Biochemist: The target is YszB, a UPF0735 ACT domain-containing protein, though this chain may be only one domain of it. The binder is an 83-residue minibinder.
Target sequence: MKEETFYLVREDVLPDAMRKTLEVKKLLDRKKADSVADAVQKVDLSRSAFYKYRDAVFPFYTMVKEQIITLFFHLEDRSGALSQLLQAVADSGSNVLSIHQTIPLQGRANVTLSISTSAMEEDIHTLMNKLRKFDFVEKVEILGSGA
Starting binder sequence: SEEQRRVEYLLKNALELLREGDKAEKPRAKRFFYVTAIRLLFQAGGGRYDDIPLEEFDNKELGEALRKIYKELMEEYERAVAQ

Co-folded model of the target and the binder:
């Protein structure tokens, strides 16, 4: 077995068993179920499926249910890249709630940006298209939504 | 060290965003850059500044907080490097 690799995936494309596994975890974390047996029954998931996926799928973003969007960027670490990217986000009318930036490896860095879109004047897809056009942006994705 | 490189990188980027905030003419853009710079400094500070209620600050207060926190973290970083 090689080193474990994790990926970020939108909930709406997850297979039902994986999605239900995340629901079971939520029920247990919020004490809305008394046991694993109780929780899996509530979502119609087998216990074996739950244990199969329990340590393989995790919620990445589960913030307050507002208009909060988390963006992931894989970008070249070059002077002015972050400020140009952030200028485009600011121009969309969104507000920054949090930012996390990794140490660059081989001239590339990952940035996770959580924004509030409640005051946003342009469509999120328009913003995403603008961000994808920067030559220093190798990848941009929406990881999650509080809506 | 790896920790020193992380802090240095975050300080560099926060200073860049501070400068962009200073140049910004529109109050909303100025706020965006200042808040984002402070959020990078929060990451560099390892949670020590997490209780600061940035939502209650205007742009003058944000600029002052940004400079104060940057100075504190830069001085700490310089002491760590100089030993």
């Amino acid at each position: 077995m090689k080193e474990e690799t994790f990926y970020l995936v939108r909930e709406d494309v997850l297979p039902d068993a994986m999605r239900k596994t995340l629901e079971v975890k939520k029920l247990l974390d919020r004490k809305k179920a008394d046991s694993v047996a109780d929780a899996v029954q509530k979502v119609d998931l087998s216990r074996s499926a739950f244990y199969k996926y329990r340590d393989a799928v995790f919620p990445f973003y589960t913030m307050v249910k507002e208009q909060i969007i988390t963006l992931f960027f894989h970008l070249e670490d070059r002077s002015g890249a972050l400020s140009q990217l952030l200028q485009a986000v600011a121009d969309s009318g969104s507000n920054v709630l949090s930012i996390h930036q990794t140490i660059p490896l081989q001239g590339r860095a990952n940035v996770t940006l959580s924004i509030s879109t409640s005051a946003m004047e342009e469509d999120i897809h328009t913003l995403m298209n603008k961000l994808r056009k920067f030559d220093f942006v190798e990848k941009v994705e929406i990881l999650g939504s509080g809506a | 060290s790896e920790e020193q490189r992380r802090v240095e990188y975050l300080l560099k980027n926060a200073l860049e965003l501070l400068r962009e905030g200073d140049k910004a003419e529109k109050p909303r853009a100025k706020r965006f850059f200042y808040v984002t710079a402070i959020r990078l400094l929060f990451q560099a500070g390892g949670g020590r500044y997490d209780d600061i209620p940035l939502e209650e600050f205007d742009n003058k207060e944000l600029g002052e907080a940004l400079r104060k926190i940057y100075k504190e973290l830069m001085e700490e970083y310089e002491r760590a490097v100089a030993q």
What does the binding site look like?

Structural biologist: It combines a greasy helical face with polar edges. The target's helices offer Leu82, Ser83, Leu86, Gln87, Val89 and Ala90. A strand runs from Asn95 to Gln101, and loops add Asp77, Ser79, Gly80, Gly93, Ser94, Ile103 and Pro104. The binder meets this with its first two helices. The structures are computational models, and every gain, loss or lack of change in binding is a computational estimate, not a measurement.

Biochemist: The first mutant has aspartate in place of Glu2, leucine in place of Tyr9 and aspartate in place of Arg28. How does it do?

Structural biologist: It is expected to reduce affinity, so the parent sequence stays. In the parent, Tyr9 on helix 1 hydrogen-bonds to target Asp77 and Gln101 and rests against Pro104. Arg28, on helix 2, bonds to the backbone of target Gly93 and Ser94 and to Asn95, while Glu2 only grazes Ile103. The mutant has no reliable modelled placement, so its contacts can't be read. Perhaps leucine's lack of a polar group and aspartate's reversed charge both hurt, but the trial can't separate them.

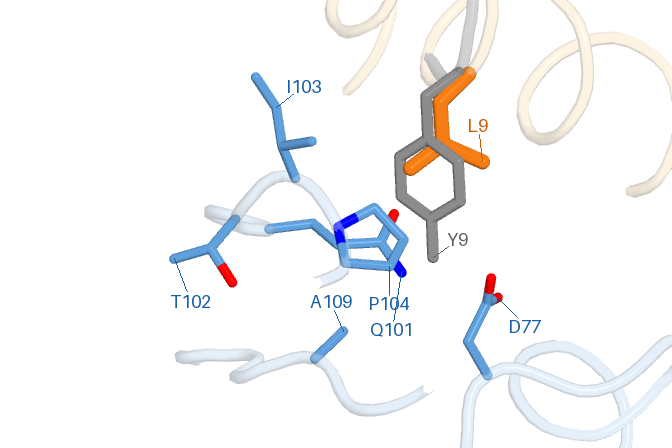
Leucine in place of Tyr9 (orange; old side chain gray), laid onto the earlier pose, with target Asp77, Gln101 and Pro104 in blue. Each close-up shows one of several predicted models, with close polar atoms joined by dashes; the description keeps to bonds found in a majority of the models.

Biochemist: Next, three aromatic positions: tryptophan in place of Tyr9, tryptophan in place of Phe32 and tyrosine in place of Phe33.

Structural biologist: Computed binding goes down, and the parent is kept. Phe32 and Phe33 sit on helix 2. The first lies against target Leu86, Val89, Ala90 and Val96, the second against Ser83 and Gln87. Again the model settles on no dependable arrangement. All three replacements stay aromatic, so aromaticity alone is evidently not enough; size or the placement of polar groups may matter.

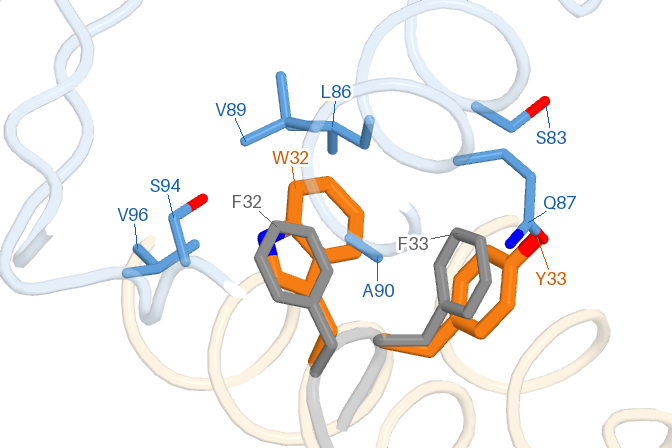
Tryptophan in place of Phe32 and tyrosine in place of Phe33, laid onto the earlier pose, near target Leu86, Val89 and Val96.

Biochemist: What about serine in place of Asn13 together with lysine in place of Leu18, both on helix 1?

Structural biologist: Together they are expected to enhance affinity greatly, and this mutant becomes the parent sequence. Asn13 touches target Leu82 and hydrogen-bonds to Gln101; Ser13 keeps only the bond. Residue 18 has no lasting target contact either way. Elsewhere, the binder's Leu10 gains contact with Gln101, and Phe33 with Leu86. These modest shifts don't explain so large a gain, and the pair can't be split.

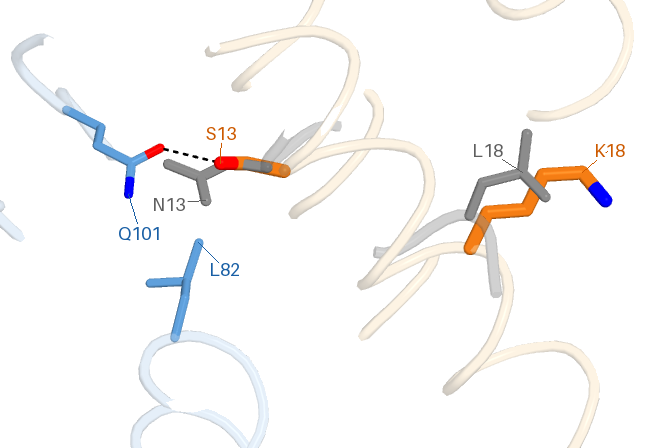
Serine in place of Asn13 and lysine in place of Leu18, with the old binder laid onto the new pose, near target Leu82 and Gln101.

Biochemist: Now histidine in place of Ser13, histidine in place of Glu16 and threonine in place of Phe33.

Structural biologist: Computed binding goes down sharply, so Ser13, Glu16 and Phe33 remain. In the parent, Ser13 bonds to target Gln101, Glu16 to the backbone of Gly80, and Phe33 covers Leu86 and Gln87. No credible pose emerges for the mutant. Threonine is much smaller than phenylalanine, so a loss of greasy cover is a plausible contributor, though not an isolated one.

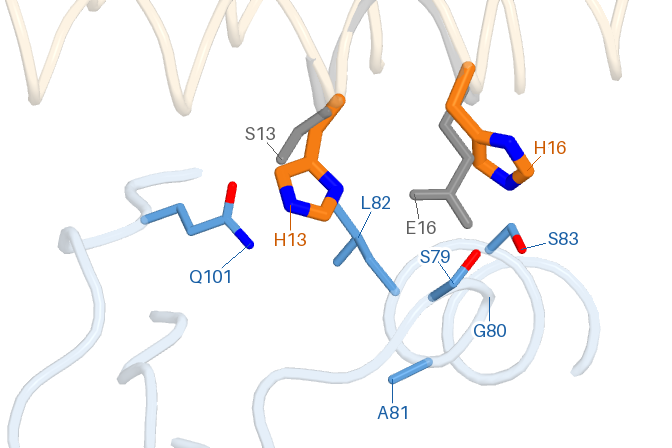
Histidine in place of Ser13 and of Glu16, laid onto the earlier pose, near target Ser79, Gly80, Ser83 and Gln101.

Biochemist: Consider asparagine in place of Phe32, methionine in place of Phe57 and serine in place of Ala82.

Structural biologist: This mutant is expected to enhance affinity, and all three replacements carry forward. Phe32 covers target Leu86, Val89, Ala90 and Val96. Asn32 gives up most of that, but hydrogen-bonds to the backbone of Ser94 and Val96 and touches Asn95. Residues 57 and 82 make no steady target contact before or after. My inference is that a polar side chain suits the polar strand edge here, though the trial doesn't isolate it.

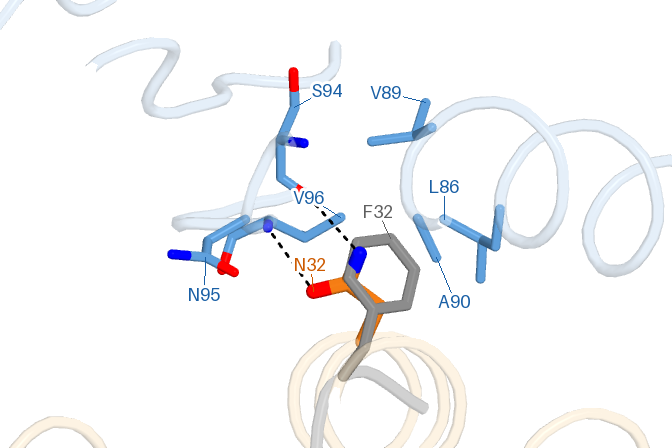
Asparagine in place of Phe32, near target Leu86, Val89, Ala90, Ser94, Asn95 and Val96.

Biochemist: From that parent, try asparagine in place of Ser13, aspartate in place of Lys26 and glycine in place of Thr36.

Structural biologist: Computed binding goes up again, and the mutant becomes the parent sequence. Ser13 has only a faint contact with target Gln101 by now; Asn13 bonds to it and also reaches Leu82, probably because it is larger. Gly36, on helix 2, loses most of Thr36's contact with target Leu86 and Ile99. Residue 26, in a loop, touches nothing on the target. Binder Glu16 now bonds to Ser79, and Arg39 lies against Ile99. Which replacement drives the gain is unresolved.

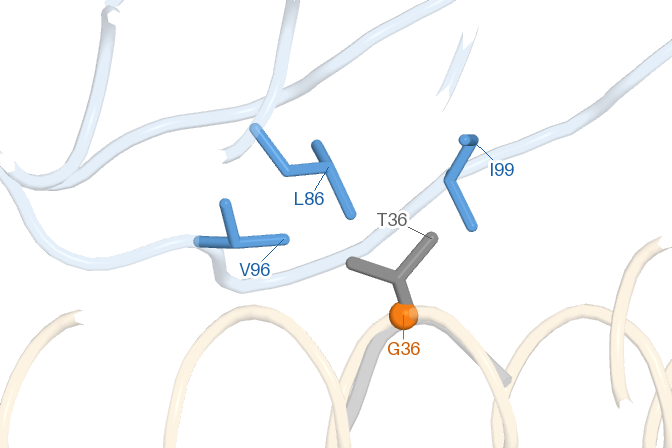
Glycine in place of Thr36, near target Leu86, Val96 and Ile99.

Biochemist: Does the new parent respond to glutamate in place of Arg6, leucine in place of Lys18 and histidine in place of Arg39?

Structural biologist: Its computed binding is essentially unchanged, so the parent stands. Glu6 still lies against target Ile103, as Arg6 does, and residue 18 remains without target contact. On helix 2, His39 keeps Arg39's hydrogen bond to the backbone of Leu97 and its contact with Ser98, losing only Ile99. Keeping that polar contact may be why the change is tolerated.

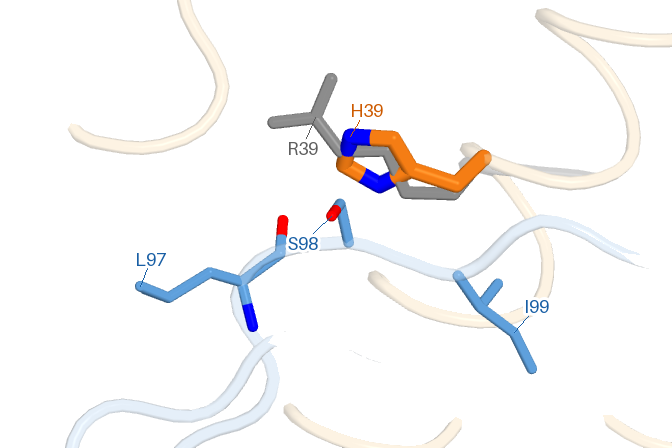
Histidine in place of Arg39, near target Leu97, Ser98 and Ile99.

Biochemist: Then lysine in place of Leu10, methionine in place of Arg39 and tyrosine in place of Leu40.

Structural biologist: The combination is expected to reduce affinity, and none of it is kept. Lys10 gains a bond to the backbone of target Gln101, and Tyr40 touches Leu82, Ile99 and Gln101 where Leu40 met only Ile99. Against that, Met39 loses the bond to Leu97, Asn13 loses its bond to Gln101, and Glu16 its bond to Ser79. Methionine's nonpolar side chain probably can't replace arginine's polar role, whatever the other two contribute.

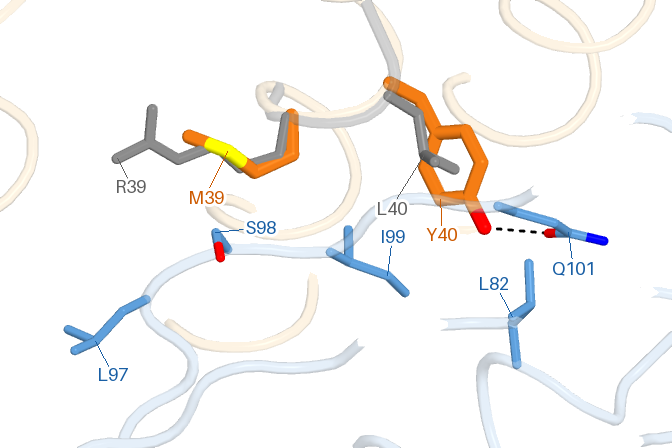
Methionine in place of Arg39 and tyrosine in place of Leu40, near target Leu82, Leu97, Ile99 and Gln101.

Biochemist: And arginine in place of Lys12 with histidine in place of Arg39?

Structural biologist: No meaningful shift in computed binding, so the parent is retained. Residue 12 has no steady target contact with either side chain. His39 again holds the backbone of target Leu97 and touches Ser98, without Arg39's contact with Ile99. As a polar side chain, histidine seems an adequate stand-in.

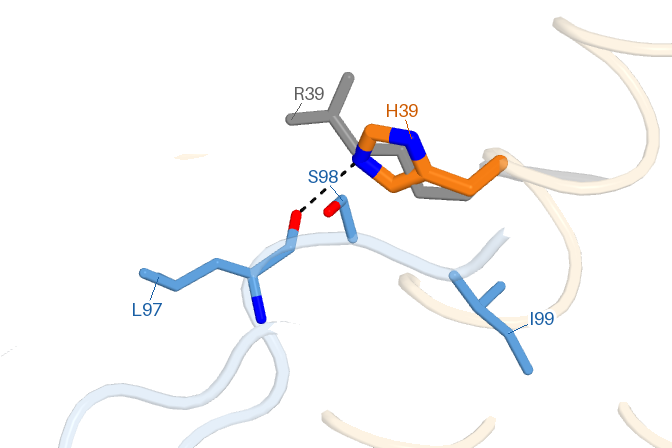
Histidine in place of Arg39, paired here with arginine in place of Lys12, near target Leu97, Ser98 and Ile99.

Biochemist: Next come isoleucine in place of Glu16, methionine in place of Phe33 and glutamate in place of Leu40.

Structural biologist: Affinity is expected to fall severely, and the parent remains. It relies on Glu16 bonding to target Ser79, Phe33 covering Ser83, Leu86 and Gln87, and Leu40 resting against Ile99. The mutant's modelled placement can't be trusted. A charged glutamate opposite greasy Ile99 looks unfavorable, but the blame could be shared.

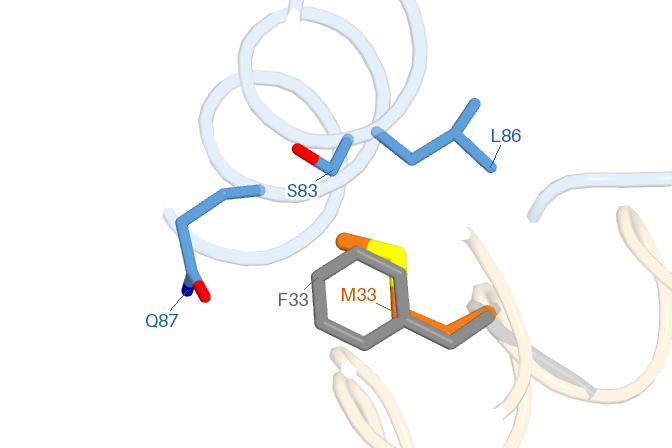
Methionine in place of Phe33, laid onto the earlier pose, near target Ser83, Leu86 and Gln87.

Biochemist: What follows from asparagine in place of Arg28, phenylalanine in place of Asn32 and glutamate in place of Arg39?

Structural biologist: Computed binding goes down, and Asn32 stays in the parent. Phe32 regains broad contact with target Leu86, Val89, Ala90 and Val96, but loses the backbone bonds. Asn28 reaches the backbone of Ala90 and Ser94 yet gives up Asn95, and Glu39 loses Leu97. Reversing the charge at 39 may contribute. More greasy contact at 32 doesn't rescue the combination.

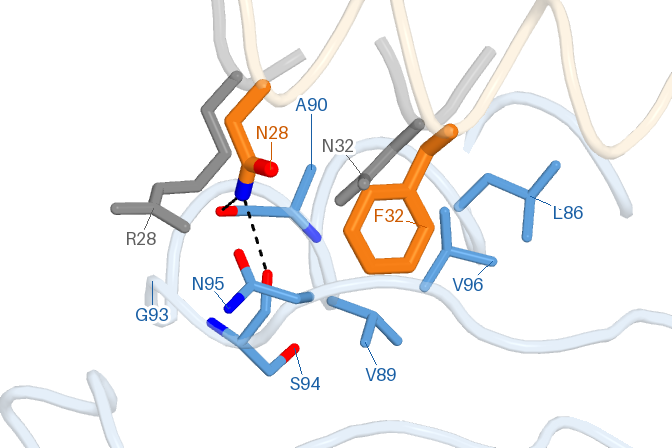
Asparagine in place of Arg28 and phenylalanine in place of Asn32, near target Leu86, Val89, Gly93, Ser94 and Asn95.

Biochemist: How about glutamate in place of Arg6 and leucine in place of Asn59?

Structural biologist: Predicted affinity holds about level, and the parent is unchanged. Glu6 sits against target Ile103 much as Arg6 does, and residue 59, on helix 3, touches nothing on the target. Binder Gln43 loses its hydrogen bond to His100, without visible cost. Charge at position 6 seems to matter little.

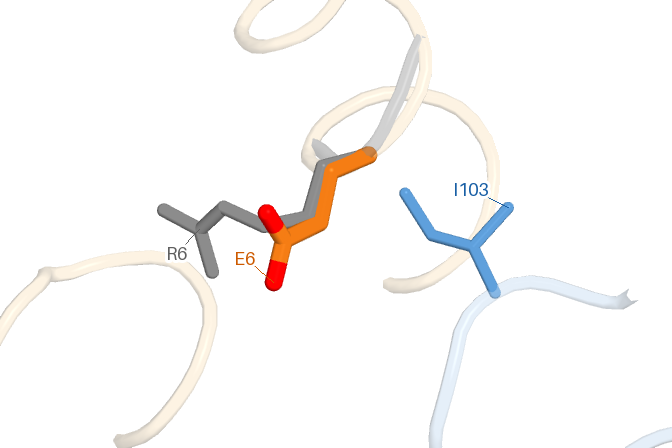
Glutamate in place of Arg6, near target Ile103.

Biochemist: Now serine in place of Tyr9, valine in place of Leu10 and asparagine in place of Phe33.

Structural biologist: A steep drop in computed binding; the parent stays. There, Tyr9 bonds to target Asp77 and Gln101 and covers Ile103 and Pro104, Phe33 covers Leu86, and Leu10 barely meets Gln101. No convincing pose is found for the mutant. Replacing two large aromatics with small or polar side chains likely strips away cover, though their shares are unknown.

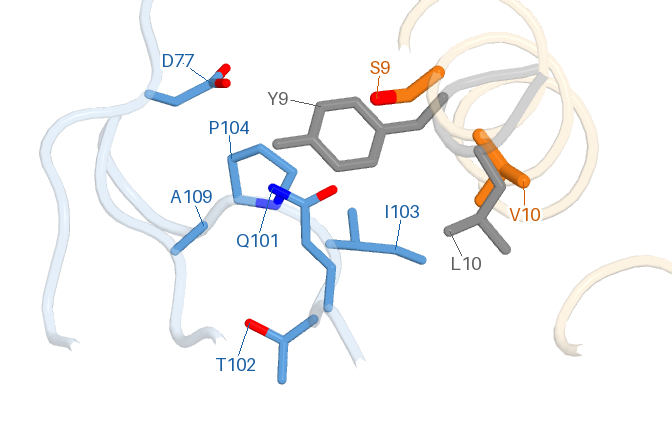
Serine in place of Tyr9 and valine in place of Leu10, laid onto the earlier pose, near target Asp77, Gln101, Ile103 and Pro104.

Biochemist: And glutamine in place of Glu16 with valine in place of Arg39?

Structural biologist: That pair is expected to reduce affinity and is dropped. Gln16 only brushes target Ser79, where Glu16 forms a hydrogen bond. Val39 still touches Ser98 and Ile99 but no longer bonds to the backbone of Leu97, presumably because its side chain is nonpolar. Either loss could matter.

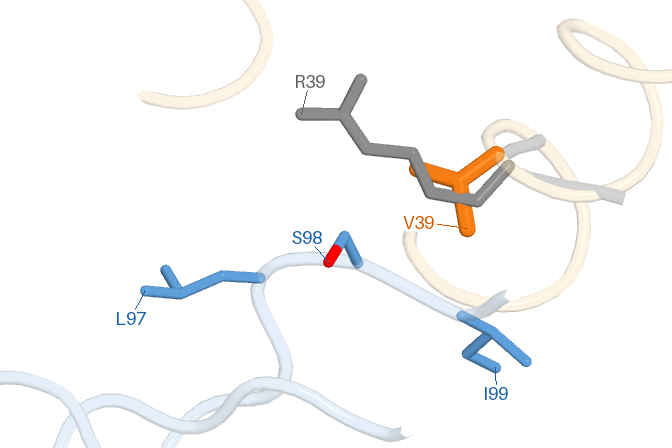
Valine in place of Arg39, near target Leu97, Ser98 and Ile99.

Biochemist: Consider a bulkier set: tyrosine in place of Arg28, tyrosine in place of Ala29 and tryptophan in place of Asn32.

Structural biologist: Computed binding goes down by a wide margin, and the parent is kept. Yet contacts multiply: Tyr29 bonds to target Asp91, and Trp32 covers Leu86, Val89 and Ala90 while still bonding to the backbone of Ser94. Tyr28 loses Arg28's bond to Asn95. The contacts don't account for so large a fall; crowding by three big aromatics is only a possibility.

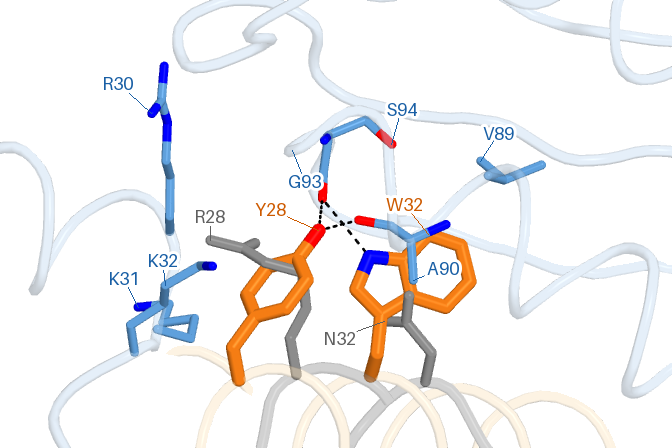
Tyrosine in place of Arg28 and tryptophan in place of Asn32, near target Val89, Ala90, Gly93 and Ser94.

Biochemist: What of histidine in place of Tyr9 and glycine in place of Phe33?

Structural biologist: The model expects a drastic loss of affinity, so both aromatics stay. The parent's Tyr9 joins target Asp77 and Gln101, and its Phe33 covers Ser83, Leu86 and Gln87. The mutant yields no usable pose. Glycine has no side chain to cover anything, a likely part of the problem, but His9 isn't tested alone.

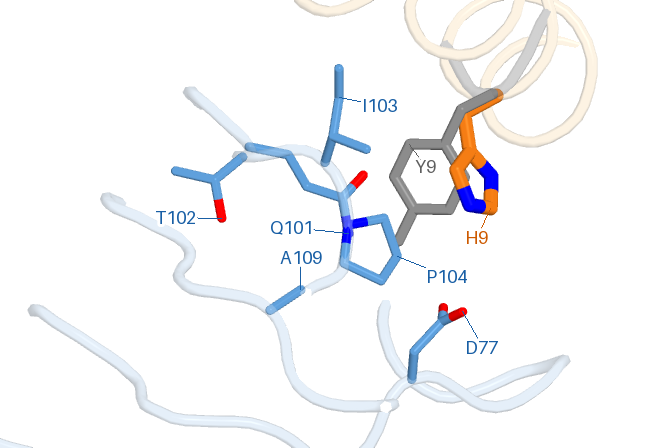
Histidine in place of Tyr9, laid onto the earlier pose, near target Asp77, Gln101, Ile103 and Pro104.

Biochemist: How does the parent compare with a mutant carrying aspartate in place of Leu10, aspartate in place of Glu20 and valine in place of Arg28?

Structural biologist: This one is expected to reduce affinity, leaving the parent as it was. Asp10 gains a hydrogen bond to target Gln101, and Asp20 one to Ser83. But Val28 keeps only Ala90, losing Gly93 and Asn95, and Tyr9 loses its bond to Gln101. Nonpolar valine probably can't serve the polar loop that Arg28 reaches.

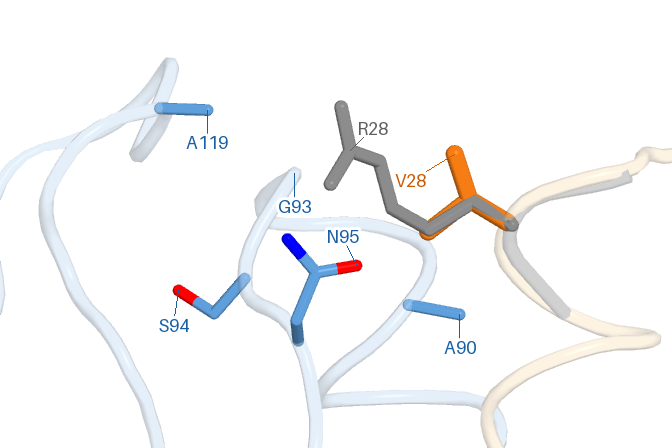
Valine in place of Arg28, near target Ala90, Gly93, Ser94 and Asn95.

Biochemist: So which design comes out best, and what does it differ by?

Structural biologist: The parent from the asparagine 13, aspartate 26 and glycine 36 mutant. Its predicted affinity is far above the starting design's. It differs by Lys18, Asp26, Asn32, Gly36, Met57 and Ser82; position 13 is back to asparagine.
Final binder sequence: SEEQRRVEYLLKNALELKREGDKAEDPRAKRNFYVGAIRLLFQAGGGRYDDIPLEEMDNKELGEALRKIYKELMEEYERAVSQ

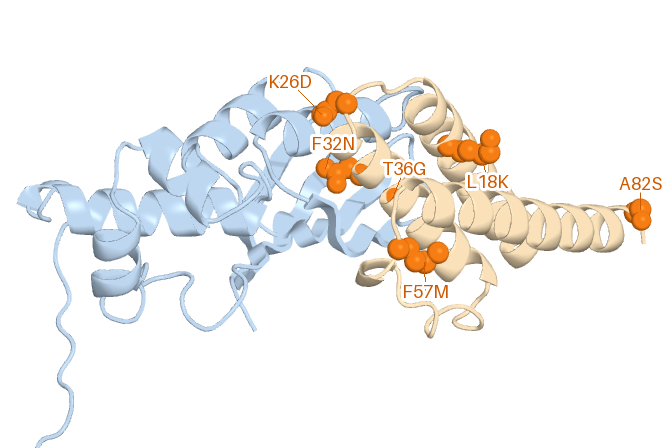
The whole final complex, target pale blue and binder pale orange, with side chains that differ from the start as orange spheres.

Biochemist: What, then, does this target want from a binder?

Structural biologist: The predictions favor an aromatic pair on the binder: Tyr9, with its polar group, for target Asp77, Gln101 and Pro104, and Phe33 for Ser83, Leu86 and Gln87. Every mutant that changes either one fares worse, though always alongside other replacements. Glu16 looks worth keeping for Ser79, and Leu40 for Ile99, with the same doubt.

At the polar edge, they favor Arg28 for Gly93 and Asn95, and asparagine at 32 for the backbone of Ser94 and Val96. Position 39 wants a polar side chain that holds the backbone of Leu97: arginine or histidine serves, while methionine, glutamate and valine appear only in weaker combinations. Asn13 can join Leu82 and Gln101, but serine also appears in an improved mutant, so its value is less certain. Position 6 tolerates either charge.

What to avoid, as far as combined replacements can show, is stripping the aromatics at 9 and 33, putting a negative or nonpolar side chain at 28, or adding bulk at 28, 29 and 32 together. Nor should contacts simply be counted: several mutants gain them and are still predicted to bind less well.